# Fitting a nanobody to an Asp23 family protein

The starting design is a nanobody of 125 residues, modelled against an Asp23 family protein from Geobacillus. Nothing here has been made or tested: all structures and binding effects are predictions. Residues are numbered sequentially along each chain, without an antibody numbering scheme.

Target sequence: MNTFRYRKRSAVEATLLTIVMMCVRGQTEVALDDCEVFITVAQGGRCRVTVKMSIRYGAPVMEVCRQLQQHIAEEIAAMTPYVAEAVDIVVKRLVMPEKNA

Starting design: QVQLQESGGGLVQAGGSLRLSCAASGRTLSRIIDGWFRQAPGKEREFVATILWSTGRTYYTDSVKGRFTISRDNAKNTVYLQMNSLKPDDTAVYYCAATVIIGRTPGSLRTEKYWGQGTQVTVSS

The nanobody sits across a target helix and the strand beside it. CDR1 and CDR2 cover the helix around Glu74 to Met79, while framework phenylalanines reach its end and the following loop. CDR3 touches the helix near target Gln69 and pairs backbone to backbone with target Glu85, Val87 and Ile89. Each variant is compared with the reference, the best design so far, beginning with this one.

## CDR2 and CDR3 along the helix

Is a variant with W53R, S54R, R104Q and K113R a stronger or weaker binder than the start?

Prediction: stronger, and it becomes the reference. In CDR2, Ser54 only grazes target Glu74, whereas Arg54 forms a salt bridge with it; position 53 has no lasting contact either way. In CDR3, Gln104 removes a positive charge beside target Arg66 and hydrogen-bonds to that residue's backbone and to Gln69. Arg113 bonds to the target backbone at Pro81, where lysine used Thr80 and Tyr82. Better charge matching plausibly helps, though no swap is isolated.

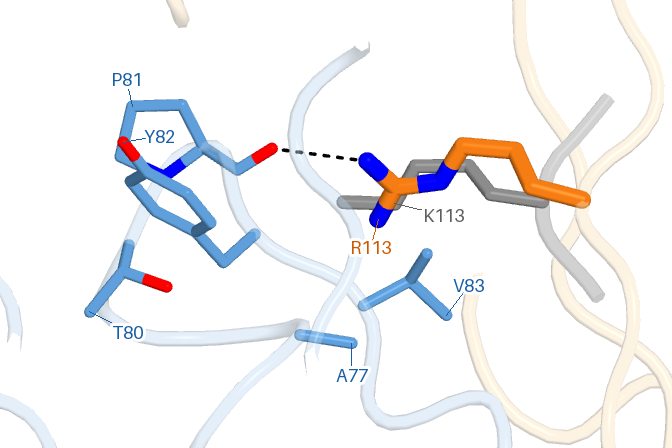
K113R near target Thr80, Pro81, Tyr82 and Val83, with the old side chain gray, the new one orange and target residues blue. Here and below, any dashes link polar atoms that lie close in one sampled model; the text counts only contacts that most of the models share.

Is T105H, in CDR3, expected to enhance or reduce affinity?

Prediction: neither, so the reference stays. Threonine and histidine both bond to target Gln69 through their backbone, which probably makes the side chain secondary.

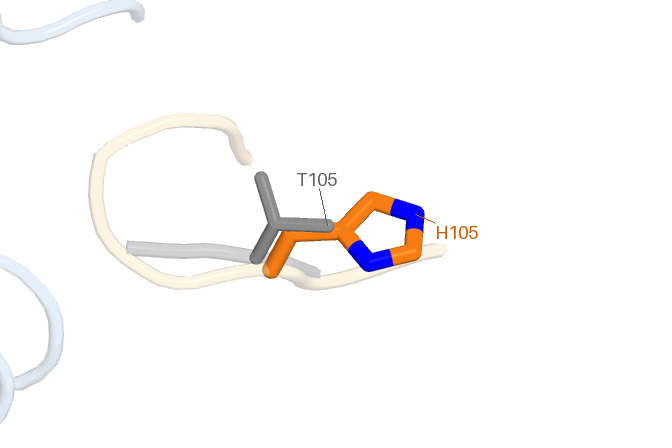
T105H, with no target residue close enough to be drawn.

Is binding gained or reduced with I32P, I33V, S108A and L109V?

Prediction: reduced. In CDR1, Pro32 loses isoleucine's contact with target Ala73. In CDR3, Ala108 lacks the hydroxyl that bonded to target Asp88, though its backbone reaches Gln69. Both valines keep their predecessors' partners, so suspicion falls on the proline and alanine.

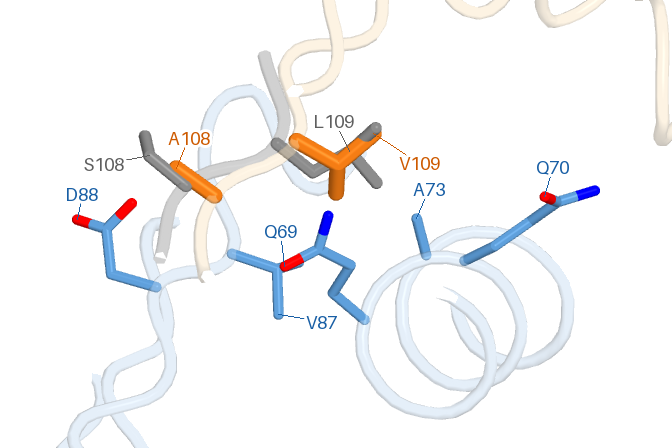
L109V and S108A near target Gln69, Ala73, Val87 and Asp88.

## The flanks of CDR3

Does T99S make a stronger or weaker binder than the reference?

Prediction: stronger, and the swap is carried forward. Thr99 packs against target Val83, which the smaller serine hardly reaches. Elsewhere, binder Thr50, Arg57 and Tyr59 gain packing while other contacts lapse. Losing a methyl group may let the surfaces settle differently, but the contacts offer no clear explanation.

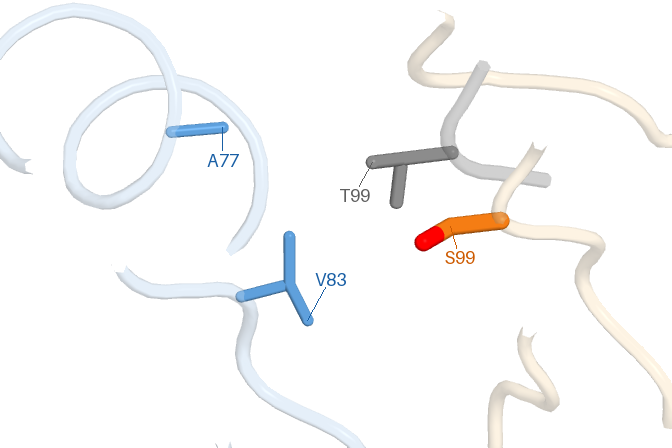
T99S beside target Ala77 and Val83.

Should we expect T111Y to enhance or reduce affinity?

Prediction: to reduce it greatly. Thr111 hydrogen-bonds to the backbone of target Ala84 and pairs with Glu85. Tyrosine loses that attachment and rests on target Ala73 and Val83 as the nanobody shifts. The ring is probably too large to fit while the backbones stay paired.

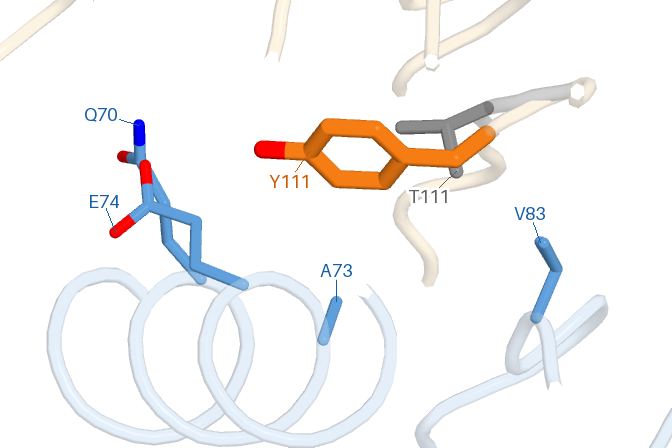
T111Y near target Ala73, Glu74 and Val83, with the old binder laid onto the new pose.

## The helix face and the strand edge

Is binding gained or reduced when R54S restores the original serine?

Prediction: reduced. Serine can hydrogen-bond to target Glu74, but arginine's packing and salt bridge are gone. This lone swap suggests that Arg54 contributed to the first improvement.

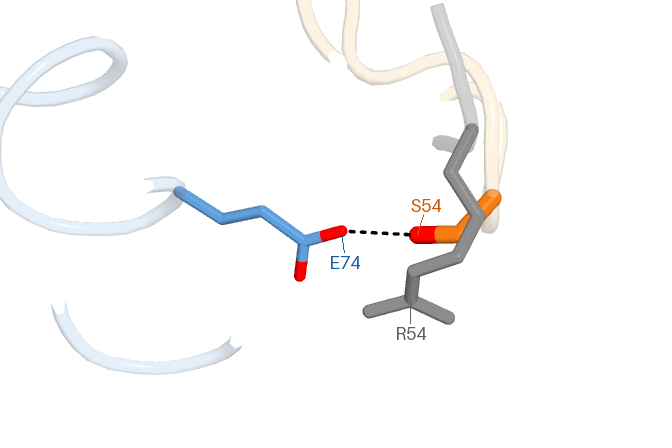
R54S beside target Glu74.

Do I33L, T50L, P106I and T111V together give a stronger or weaker binder?

Prediction: far weaker. In the reference, Ile33 and Thr50 rest on target Ala77, Pro106 rests on Met62, and Thr111 holds the strand edge. The variant cannot be placed on the target reliably, so its contacts are unknown. Valine's lack of a hydroxyl at 111 is one possible cause.

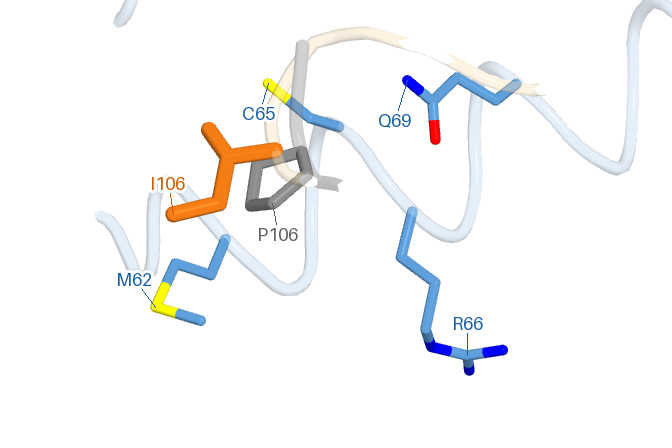
P106I near target Met62, Cys65, Arg66 and Gln69.

Are Y59S, S108F, L109S and T111V expected to enhance or reduce affinity?

Prediction: to reduce it sharply, again without a dependable binding pose. The swaps remove Tyr59's ring from target Ala78 through Pro81, Leu109's bulk from Gln69 and Val87, and the hydroxyls at binder positions 108 and 111. Both unplaced variants share T111V, which is suggestive but does not isolate it.

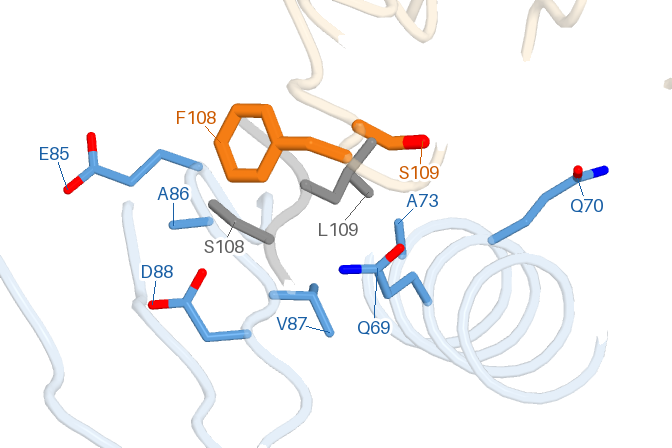
L109S and S108F near target Gln69, Ala86, Val87 and Asp88.

Is binding gained or reduced with I33V and R57K?

Prediction: gained, making this the reference. Ile33 touches only target Ala77, while valine also reaches Glu74 and Ala78, and neighbouring binder Ile32 gains packing. In CDR2, Lys57 gives up arginine's salt bridge to target Glu75 and has no stable partner. Closer seating of CDR1 may outweigh that loss, although the swaps are not separated.

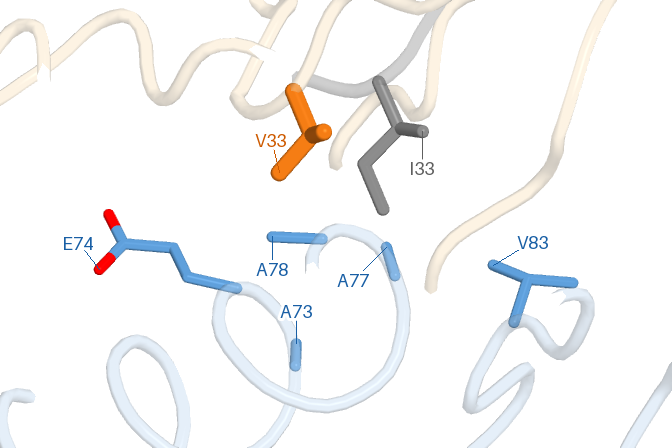
I33V beside target Glu74, Ala77 and Ala78.

## Around the end of the helix

Is the R113F variant a stronger or weaker binder?

Prediction: much weaker. Arg113 now donates hydrogen bonds to the backbone of target Ala77 and Pro81. Phenylalanine keeps the packing on Val83 but has no side-chain donor. Carbonyls exposed near the helix end probably need the polar partner that arginine or lysine supplies.

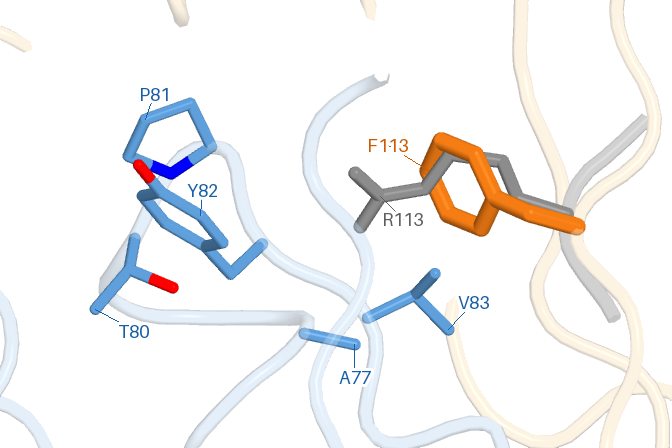
R113F near target Ala77, Pro81 and Val83.

Would R54Y with Y59W be expected to enhance or reduce affinity?

Prediction: to reduce it greatly. Arg54 engages target His71 and Glu74, whereas tyrosine just brushes the helix. Trp59 still covers target Ala78 and Met79 but loses Tyr59's hydrogen bond to Glu75. These rings seem to serve the acidic patch poorly.

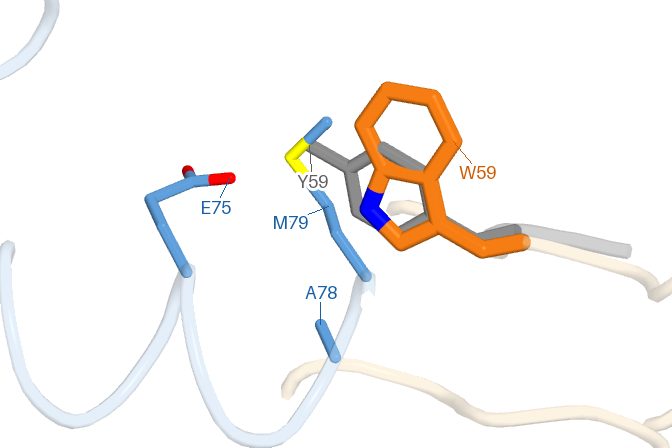
Y59W beside target Glu75, Ala78 and Met79.

## CDR3 and its partners in CDR1 and CDR2

Is binding gained or reduced with R54K, S99D, Q104W and P106A?

Prediction: greatly reduced. Lys54 keeps the charge but loses the salt bridge to target Glu74, and Asp99 is as peripheral as serine. Trp104 still bonds to target Gln69 but no longer to Arg66's backbone, and Ala106 leaves Met62. Blame cannot be assigned, but positive charge alone does not reproduce Arg54's contacts here.

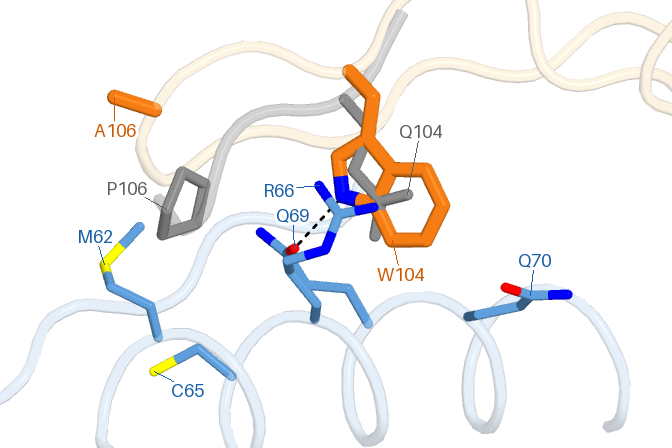
Q104W and P106A near target Met62, Arg66, Gln69 and Gln70.

Do R54Q, S108Y, L109F and R110E make a stronger or weaker binder?

Prediction: far weaker. Gln54 turns from target Glu74 to Gln70. Tyr108 loses serine's hydrogen bond to target Asp88, and Glu110 replaces arginine's salt bridge there with a negative charge. Phe109 covers more of the helix than leucine, apparently without making up for those losses.

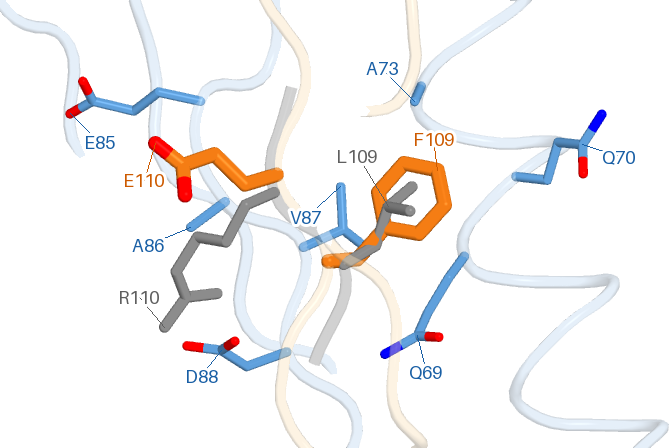
L109F and R110E near target Gln69, Ala73, Val87 and Asp88.

Is V33A expected to be affinity-enhancing or affinity-reducing?

Prediction: strongly reducing. Valine covers target Glu74, Ala77 and Ala78; alanine scarcely reaches Ala77, and binder Ile32 and Thr50 also lose contacts. The target's small alanines likely leave space that the binder must fill.

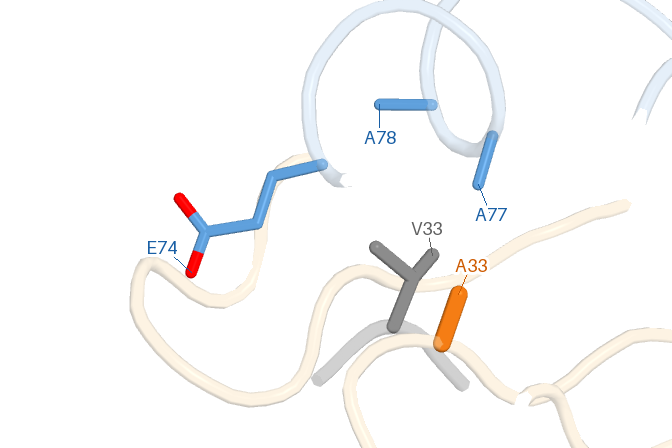
V33A beside target Glu74, Ala77 and Ala78.

Is binding gained or reduced with S108R and L109P?

Prediction: reduced by a wide margin. Arg108 replaces serine's hydrogen bond to target Asp88 with a salt bridge, but lies near the like-charged target Arg48. Pro109 still touches target Gln69, yet has no backbone NH and loses the pairing with Val87. Repulsion, broken pairing or both could be responsible.

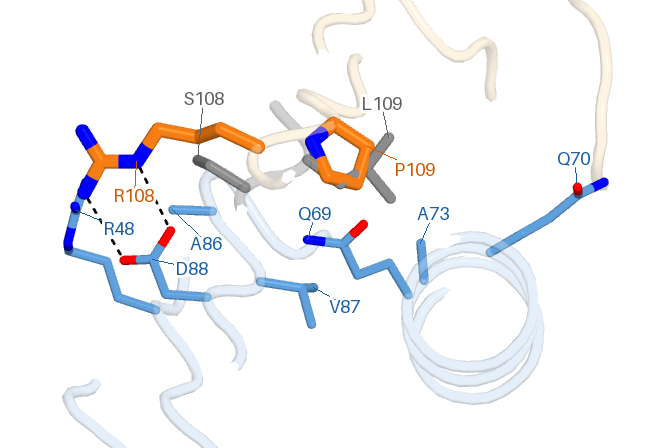
L109P and S108R near target Arg48, Gln69, Val87 and Asp88.

Is a variant with P106I and L109V stronger or weaker?

Prediction: about on par, so the reference stands. Ile106 loses proline's backbone bond to target Gln69 but keeps Met62 and adds Arg66. Val109 preserves the pairing with target Val87. Hydrophobic replacements seem tolerable when that pairing survives.

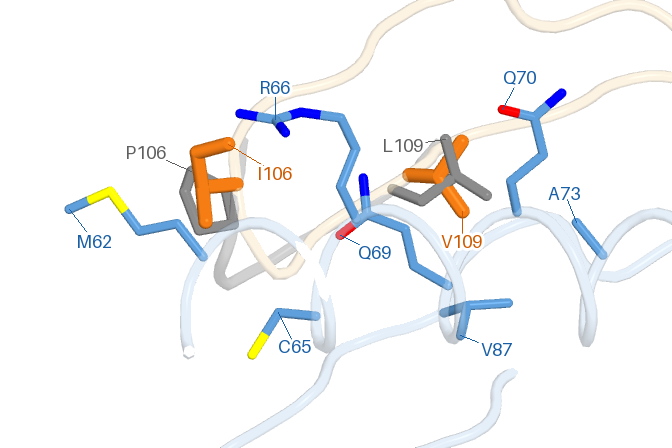
L109V and P106I near target Met62, Arg66, Gln69 and Val87.

Are P106A, G107R, L109T and T111P expected to enhance or reduce affinity?

Prediction: to reduce it severely. The nanobody shifts, and Ala106, Arg107 and Thr109 have no lasting target contact. Pro111 touches target Glu85 and bonds to Arg46, but the pairing with Glu85, Val87 and Ile89 is gone. That pairing probably holds CDR3 in register.

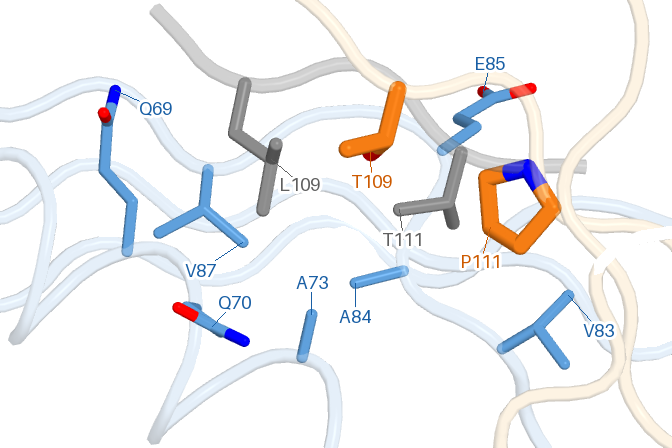
T111P and L109T near target Gln69, Ala84, Glu85 and Val87.

Is binding gained or reduced with L52H and I101L?

Prediction: greatly reduced. In CDR2, His52 gains a hydrogen bond to target Glu75 but loses leucine's packing on Ala78, while binder Arg54 lets go of target His71. In CDR3, Leu101 loses isoleucine's contact with target Gln70. The new bond seems a poor trade for close nonpolar fit.

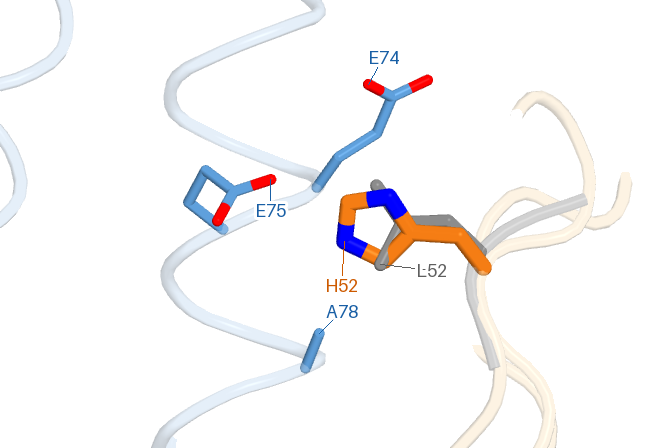
L52H beside target Glu74, Glu75 and Ala78.

Do R31T, L52S, R54S and G107L give a stronger or weaker binder?

Prediction: weaker. Position 31 in CDR1 stays clear of the target. Ser52 gives up leucine's packing on target Glu74 and Ala78, and Ser54 loses the salt bridge. Leu107 keeps glycine's pairing with target Ile89 and adds contact with Cys65. R54S was unfavorable alone and could account for much of this.

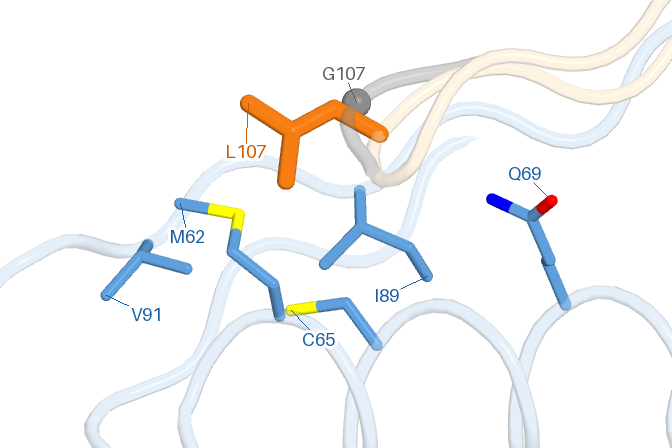
G107L near target Cys65 and Ile89.

## The whole interface

The best design carries I33V, W53R, S54R, R57K, T99S, R104Q and K113R. It is predicted to bind far better than the start, with a confidently modelled interface.

Final design: QVQLQESGGGLVQAGGSLRLSCAASGRTLSRIVDGWFRQAPGKEREFVATILRRTGKTYYTDSVKGRFTISRDNAKNTVYLQMNSLKPDDTAVYYCAASVIIGQTPGSLRTERYWGQGTQVTVSS

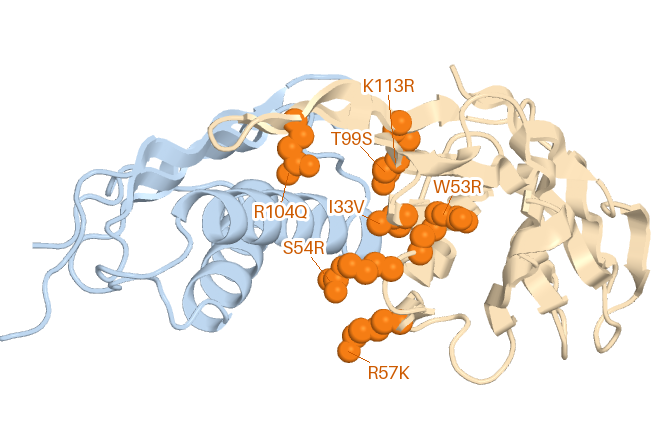
The final complex, with the target pale blue, the binder pale orange and side chains that differ from the start as orange spheres.

What does this target want? Along its strand, the predictions favor backbone pairing from binder positions 107, 109 and 111, with an aliphatic side chain at 109 and threonine at 111. Ser108 and Arg110 suit target Asp88, and Arg113 supplies donors to the backbone near the helix end.

Along the helix, they favor arginine at binder position 54 against target Glu74 and a branched hydrophobic residue at 33 over target Ala77 and Ala78. Serine is preferred to threonine at 99. With less direct evidence, they also favor Leu52 and Tyr59 on the helix face, Gln104 beside target Arg66, and proline or isoleucine at 106 against target Met62.

The predictions argue against aromatic rings at binder positions 111 and 113, alanine at 33 and serine at 54. Proline within the paired stretch and extra positive charge near target Arg48 also look risky, though both appear only alongside other swaps.